User: The target is a CHAT domain-containing protein from Catenulispora.

Target sequence: MILSVCRDDLKGTWEVAKCSLHAHPDVFHSAHLVFESEVPMLGVNEDLYVIAHGASIGDEGKPVIGDAHDALYLDAPTFWENVKNIFPEGYQASVYVSACESADPGPGLDFSFTEMFAVYVKSERSVNCRVYGHKGSVGGEIPLPDEDLWIEADLA

Starting binder: GLYKYFNEDFFDIQFEDMFSEEQREEVRREARRLGISAYEVVARYLMRRWEEGVDLLYELRGLERPRR

All structures and binding effects here are computed, not measured.

The first variant changes the binder's glycine 1 to lysine, leucine 57 to isoleucine and tyrosine 58 to glutamine. Gly1 grazes the target's Glu60, Leu57 packs against its Phe111, Met116 and Val119, and Tyr58 hydrogen-bonds to its Asp110. Where does this stand relative to the reference, our best design so far?

Reply: Far behind in the predictions, so the starting design remains the reference. No reliable complex emerges. Isoleucine branches close to the backbone and may fit that hydrophobic patch poorly, but any of the substitutions could be responsible.

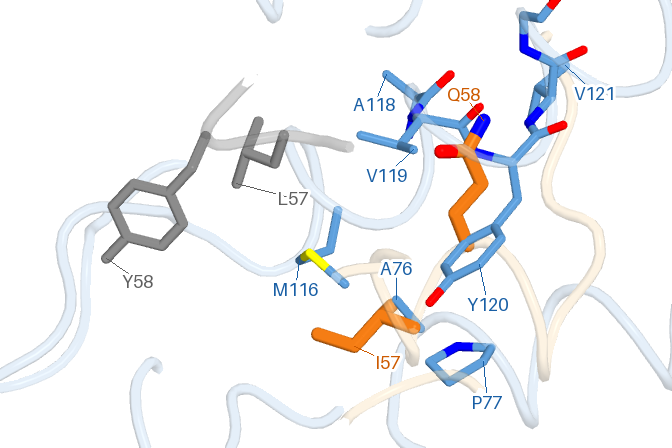
Leucine 57 to isoleucine and tyrosine 58 to glutamine, overlaid on the earlier pose near target Met116, Val119 and Tyr120, with old side chains gray, new ones orange and target residues blue. Each close-up shows one of several predicted models, with close polar atoms joined by dashes; some don't hold up in repeat predictions, and the text doesn't count them.

User: Take tyrosine 5 to leucine and tyrosine 45 to asparagine. Tyr5 contacts target Glu60, Lys62, Val64 and Asp75, while Tyr45 packs and hydrogen-bonds with Glu81. Would this beat the reference?

Reply: Probably not; it is predicted to fall short. Leu5 keeps only Asp75, and Asn45 makes no lasting contact. Both replacements seem too short to reach as the tyrosines do.

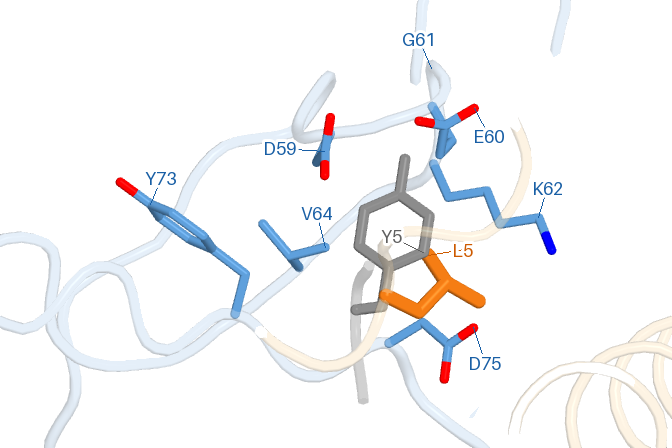
Tyrosine 5 to leucine, beside target Glu60, Lys62, Val64 and Asp75.

User: Assume tyrosine 5 to phenylalanine, leucine 46 to phenylalanine and tyrosine 58 to serine. Tyr5 hydrogen-bonds to target Lys62's backbone and Tyr58 to Asp110; Leu46 rests on Thr78 and Glu81. Is binding predicted to drop?

Reply: Yes, it is predicted to drop sharply. The binder finds no dependable placement, which leaves no contacts to explain why.

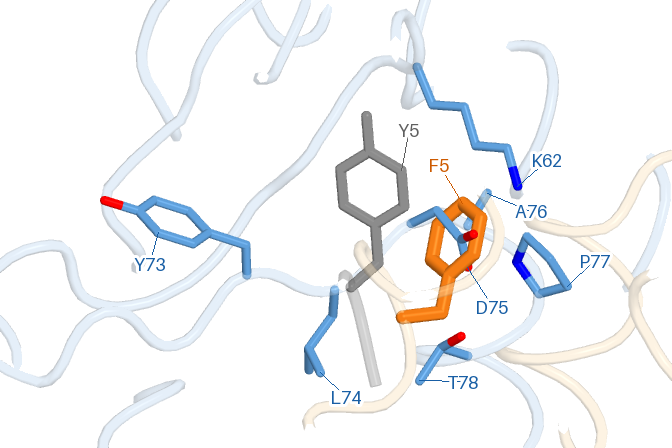
Tyrosine 5 to phenylalanine, overlaid on the earlier pose near target Lys62, Asp75 and Thr78.

User: Classify tyrosine 5 to asparagine with valine 54 to glycine. Tyr5 lies against target Lys62 and its neighbors, and Val54 against Phe111 and Met116.

Reply: Predicted to be strongly affinity-reducing, with no credible complex. Both substitutions remove packing surface, and glycine may also loosen the binder's third helix.

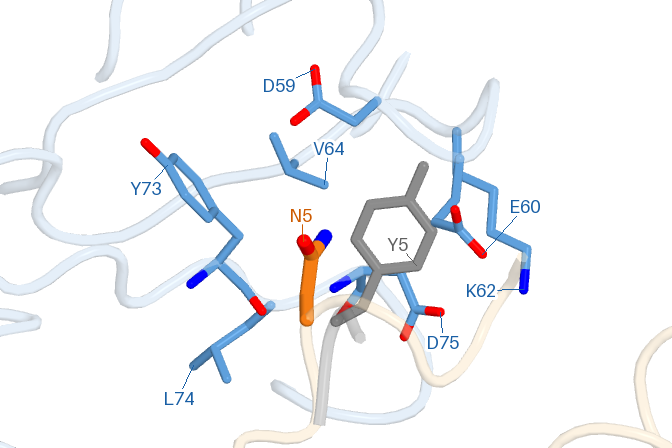
Tyrosine 5 to asparagine, overlaid on the earlier pose near target Glu60, Lys62 and Val64.

User: Where does glycine 53 to leucine with tyrosine 58 to histidine stand? Gly53 just brushes target Met116, Val119 and Tyr120, and Tyr58 bonds to Asp110.

Reply: Well behind the reference, as modelled. Leu53 packs on the residues glycine brushed, and His58 keeps the hydrogen bond and, with binder Arg61, reaches target Phe111. However, binder Trp50 and Val54 lose Phe111, and Val54 also loses Met116. The leucine may be wedging its neighbors off the surface.

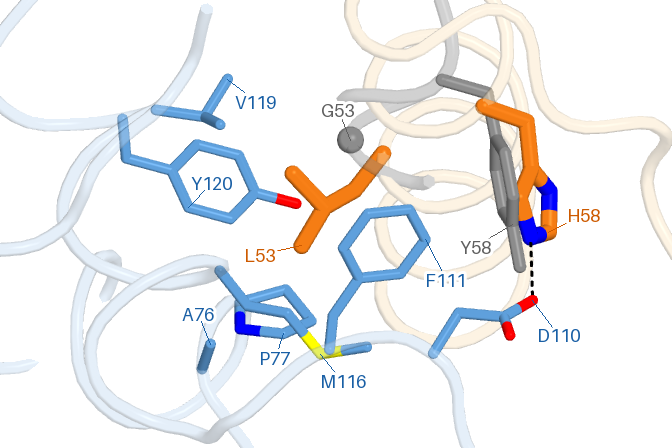
Glycine 53 to leucine and tyrosine 58 to histidine, with target Asp110, Phe111, Met116 and Val119.

User: Would leucine 56 to threonine with leucine 57 to glutamine beat the reference? Both leucines touch target Val119, and Leu57 also covers Phe111 and Met116.

Reply: Probably not; it is predicted to fall far short, with no settled binding mode. Polar side chains are likely poor partners for this oily patch.

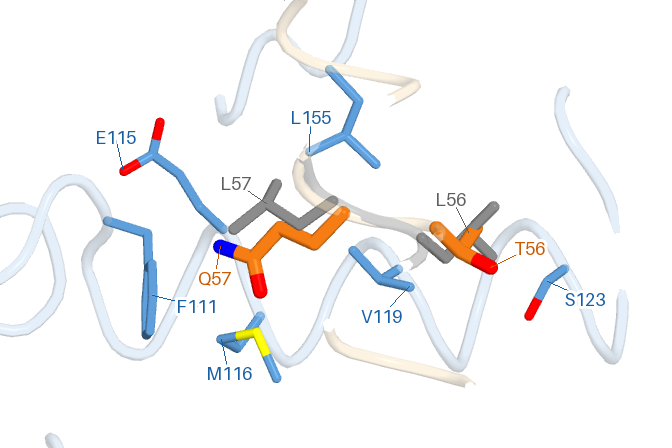
Leucine 56 to threonine and leucine 57 to glutamine, overlaid on the earlier pose near target Phe111, Met116 and Val119.

User: Assume leucine 2 to glutamate, leucine 46 to alanine and arginine 49 to lysine. Leu2 has no regular partner, Leu46 packs on target Thr78 and Glu81, and Arg49 forms salt bridges with Glu81 and Glu124 while contacting Tyr120. Does predicted binding drop?

Reply: Yes, it is predicted to drop. Glu2 and Ala46 only skim the target, and binder Tyr5 loses Val64. Lys49 gains Pro77 and keeps Glu124 and the backbone bond to Tyr120, but gives up Glu81. Arginine's broad charged tip probably spans both glutamates better, and the lost leucine packing may matter too.

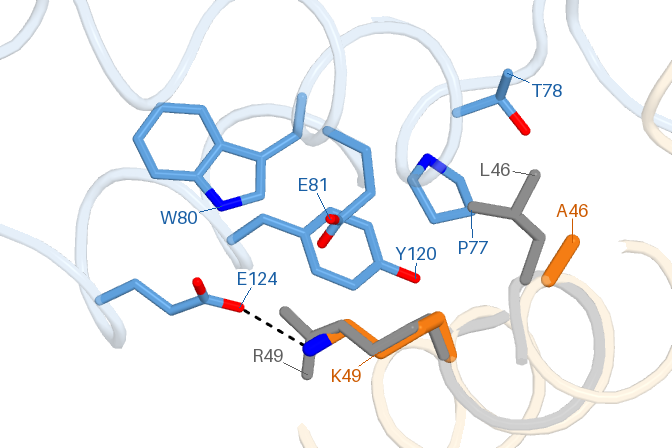
Arginine 49 to lysine and leucine 46 to alanine, with target Thr78, Glu81 and Glu124.

User: Classify aspartate 17 to asparagine, methionine 47 to lysine and arginine 61 to isoleucine. Asp17 grazes target Phe35 and Met47 grazes Lys62. Arg61 bonds to Asp110's backbone and pairs with Glu115.

Reply: Predicted to be affinity-enhancing, so this becomes the reference. Asn17 hydrogen-bonds through backbone to target Asn85, binder Gln14 gains Asn82, and binder Lys4 pairs with Asp59. Lys47 has no stable partner, and Ile61 hardly reaches Asp110 and Leu155. Removing a negative charge near an acidic target may help, though no substitution is isolated.

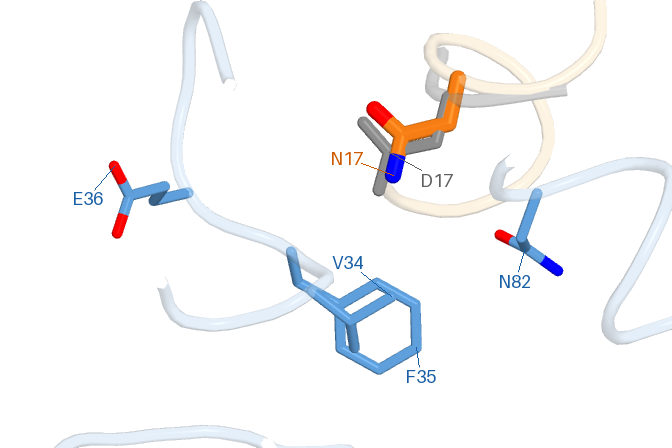
Aspartate 17 to asparagine, beside target Val34, Phe35, Glu36 and Asn82.

User: Where does isoleucine 13 to valine with isoleucine 61 to arginine stand? Ile13 packs on target Phe35, and Ile61 lightly touches Asp110 and Leu155.

Reply: Ahead in the predictions, making it the new reference, with Asn17 and Lys47 carried along. Val13 keeps Phe35, Arg61 recovers its bonds to Asp110 and Glu115, and binder Asn17 reaches Val34's backbone. Binder Tyr5 and Tyr58 lose some packing. The restored salt bridge plausibly contributes, suggesting that the previous gain came despite Ile61.

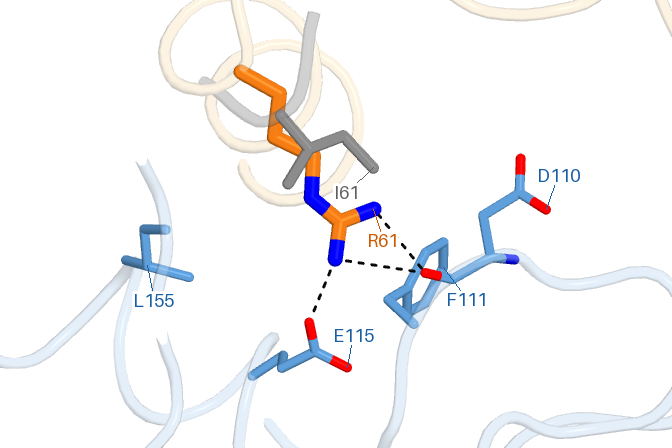
Isoleucine 61 to arginine, with target Asp110, Glu115 and Leu155.

User: Would valine 13 to histidine, methionine 18 to arginine and arginine 61 to tyrosine beat that reference? Val13 touches target Phe35, Met18 lies on Glu81 and Asn82, and Arg61 holds Asp110 and Glu115.

Reply: Probably not; predicted binding is much weaker. His13 and Arg18 hydrogen-bond to the target backbone around Phe35, and Tyr61 bonds to Glu115 and packs on Leu155. But the salt bridge goes, and binder Asn7, Gln14 and Asn17 lose contacts. The larger side chains may displace a better arrangement.

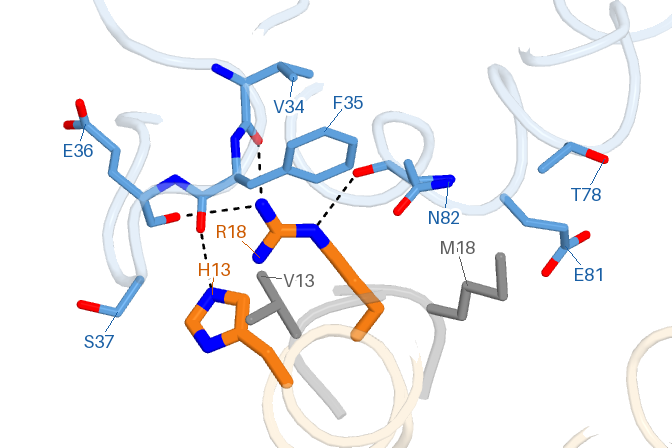
Methionine 18 to arginine and valine 13 to histidine, with target Val34, Phe35, Glu36 and Asn82.

User: Assume asparagine 17 to histidine, tryptophan 50 to leucine and valine 54 to leucine. Asn17 bonds with target Val34, Asn82 and Asn85. Trp50 spans Lys62, Asp75, Pro77, Phe111 and Met116, and Val54 shares the last two. Is a drop predicted?

Reply: Yes, binding is predicted to weaken. His17 shifts its backbone partners to target Phe35 and Glu36, and Leu54 keeps valine's contacts. Leu50 retains only Lys62 and Pro77, so losing tryptophan's wide ring is the likeliest cause.

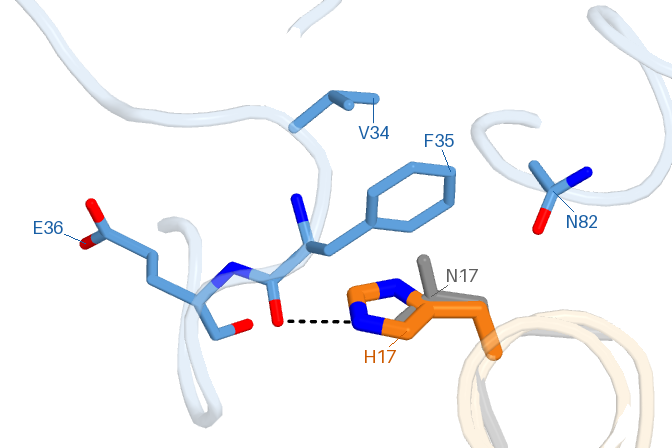
Asparagine 17 to histidine, beside target Val34, Phe35, Glu36 and Asn82.

User: Classify leucine 46 to phenylalanine, arginine 49 to tyrosine and arginine 61 to glutamate. Leu46 sits on target Thr78 and Glu81, Arg49 pairs with Glu81 and Glu124, and Arg61 with Glu115.

Reply: Heavily affinity-reducing by prediction, with no trustworthy pose. Both arginines' salt bridges become impossible, and Glu61 would probably repel target Glu115.

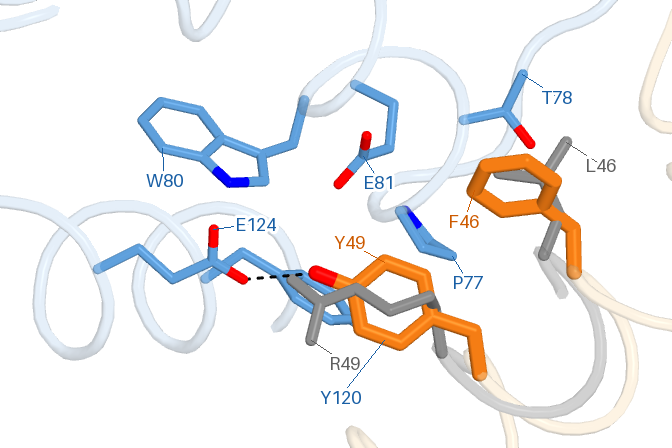
Arginine 49 to tyrosine and leucine 46 to phenylalanine, with target Thr78, Glu81 and Glu124.

User: Where does arginine 49 to leucine, leucine 56 to isoleucine and tyrosine 58 to histidine stand? Arg49 bridges target Glu81 and Glu124, Leu56 touches Val119, and Tyr58 contacts Asp110 and Phe111.

Reply: Far behind in the predictions, and its placement is uncertain. Leucine offers the glutamates no charge partner, which may explain part of the loss.

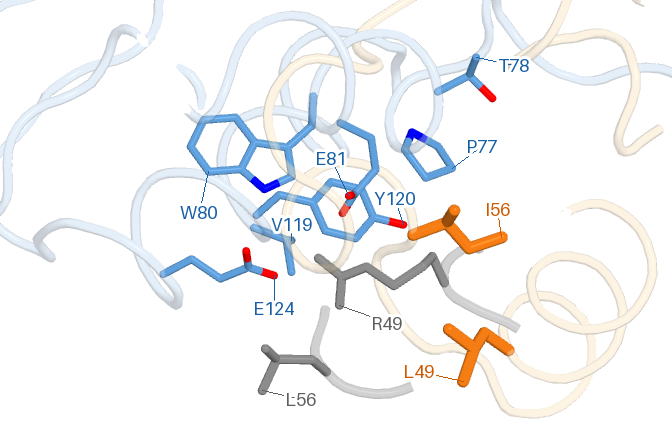
Arginine 49 to leucine and leucine 56 to isoleucine, overlaid on the earlier pose near target Glu81, Val119 and Glu124.

User: Would arginine 49 to histidine, valine 54 to tryptophan and leucine 57 to methionine beat the reference? Arg49 holds those same glutamates, Val54 and Leu57 share target Phe111 and Met116, and Leu57 also meets Glu115 and Val119.

Reply: Probably not; it is expected to bind far more weakly. His49 replaces the salt bridges with hydrogen bonds. Trp54 adds target Leu109, Met57 trades Met116 for Leu155, and binder Trp50 loses Phe111. Lost charge pairing and crowding could both outweigh the added packing.

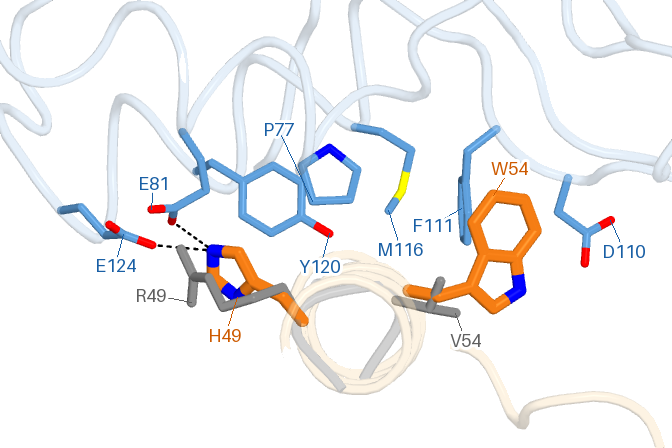
Arginine 49 to histidine and valine 54 to tryptophan, with target Glu81, Phe111, Met116 and Glu124.

User: Assume glutamine 14 to threonine and tryptophan 50 to isoleucine. Gln14 contacts target Phe35 and Asn82, and Trp50 stretches from Lys62 to Met116. Does predicted binding drop?

Reply: Yes, predicted binding drops steeply, and no convincing complex forms. Isoleucine probably cannot cover tryptophan's footprint, and threonine may be too short to reach target Asn82.

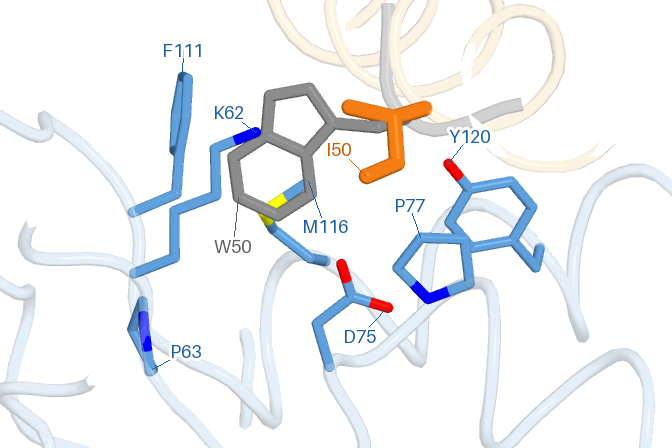
Tryptophan 50 to isoleucine, with target Lys62, Pro77, Phe111 and Met116.

User: Classify tyrosine 58 to glutamate with arginine 61 to proline. Both original residues hydrogen-bond to target Asp110; Tyr58 also touches Phe111, and Arg61 pairs with Glu115.

Reply: Predicted to be severely affinity-reducing, without a reliable pose. Glutamate would bring negative charge toward target Asp110, and proline may break the helix.

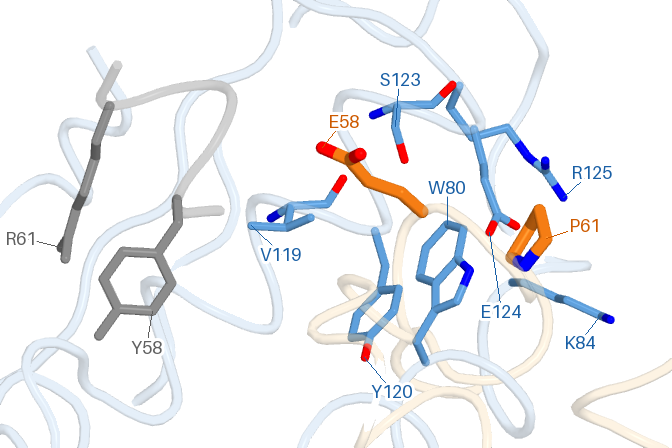
Arginine 61 to proline and tyrosine 58 to glutamate, overlaid on the earlier pose near target Lys84, Tyr120 and Glu124.

User: Where does asparagine 17 to leucine, glutamine 23 to glutamate and alanine 38 to glutamate stand? Asn17 bonds with target Val34, Asn82 and Asn85; the others have no consistent contact.

Reply: A long way behind, as computed. Leu17 packs on target Phe35 and keeps the backbone bond to Asn85, but loses the other hydrogen bonds, and binder Gln14 stops packing on Asn82. That site seems to prefer an amide. The glutamates stay clear of the target, though their charge could still hurt.

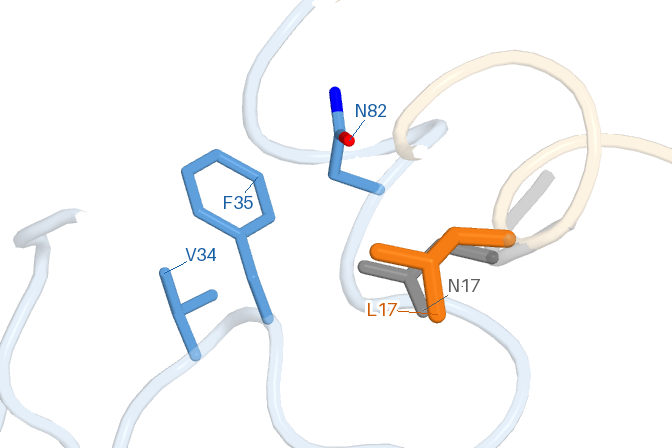
Asparagine 17 to leucine, beside target Val34, Phe35 and Asn82.

User: Would tyrosine 5 to phenylalanine with leucine 60 to phenylalanine beat the reference? Tyr5 now bonds with target Asp59 and Thr78 and packs on Lys62, Val64 and Asp75. Leu60 touches Leu155.

Reply: Probably not; they are predicted to be about even, so the reference stays. Phe5 keeps only target Asp75, while Phe60 adds Val119 and binder Arg61 gains a salt bridge to Asp110. Gains may offset losses, or Tyr5 may matter less than its contacts suggest.

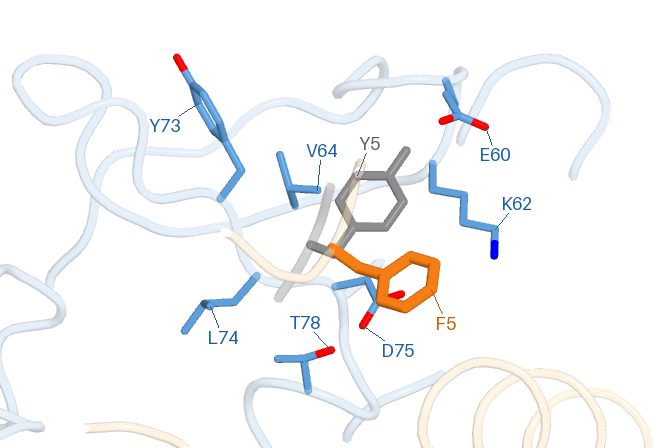
Tyrosine 5 to phenylalanine, with target Lys62, Val64, Asp75 and Thr78.

User: Assume phenylalanine 10 to tyrosine and glutamine 14 to tyrosine. Phe10 packs on target Arg7 and Phe35, and Gln14 on Phe35 and Asn82, hydrogen-bonding to the latter. Is a drop predicted?

Reply: Yes, a large drop is predicted. Tyr10 has no lasting contact, Tyr14 moves to target Leu72, and binder Asn17 loses Val34 and Asn82. The added bulk appears to dislodge this stretch of the binder.

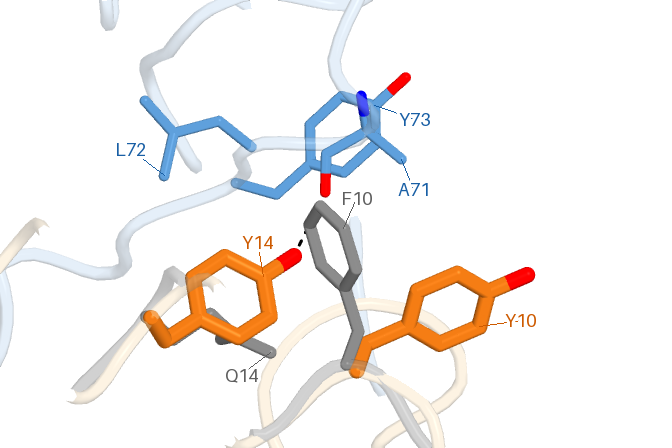
Glutamine 14 to tyrosine and phenylalanine 10 to tyrosine, with the old binder overlaid on the new pose near target Ala71, Leu72 and Tyr73.

User: Which design is best overall, and what does this target want?

Reply: The best carries isoleucine 13 to valine, aspartate 17 to asparagine and methionine 47 to lysine, with Arg61 restored. It is predicted to bind far better than the start, with a confidently modelled interface.

Final binder: GLYKYFNEDFFDVQFENMFSEEQREEVRREARRLGISAYEVVARYLKRRWEEGVDLLYELRGLERPRR

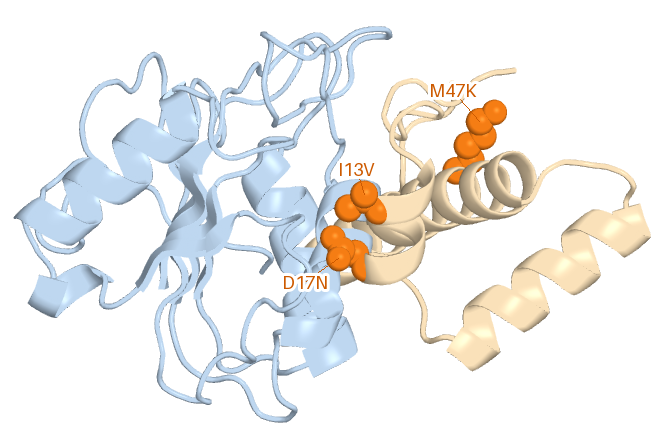
The whole final complex, with the target pale blue, the binder pale orange and side chains that differ from the start as orange spheres.

The substitutions come in groups, so single-position preferences are inferences. The predictions favor a closely fitted hydrophobic face on the binder's third helix: broad Trp50, tiny Gly53, and aliphatic Val54, Leu56 and Leu57 over target Phe111, Met116 and Val119. Around it, they favor binder Arg49 between target Glu81 and Glu124, Tyr45 and Leu46 on Glu81, Tyr58 at Asp110, and Arg61 at Glu115, although a gain is possible without that arginine.

Near target Phe35 and Asn82, they favor binder Phe10, a compact hydrophobic residue at 13, and neutral amides at 14 and 17. Phenylalanines at 5 and 60 are tolerated together. They disfavor shrinking Trp50, replacing Arg49, putting polar groups on the hydrophobic face, adding negative charge near the target's acidic residues, and adding bulk that displaces neighboring contacts.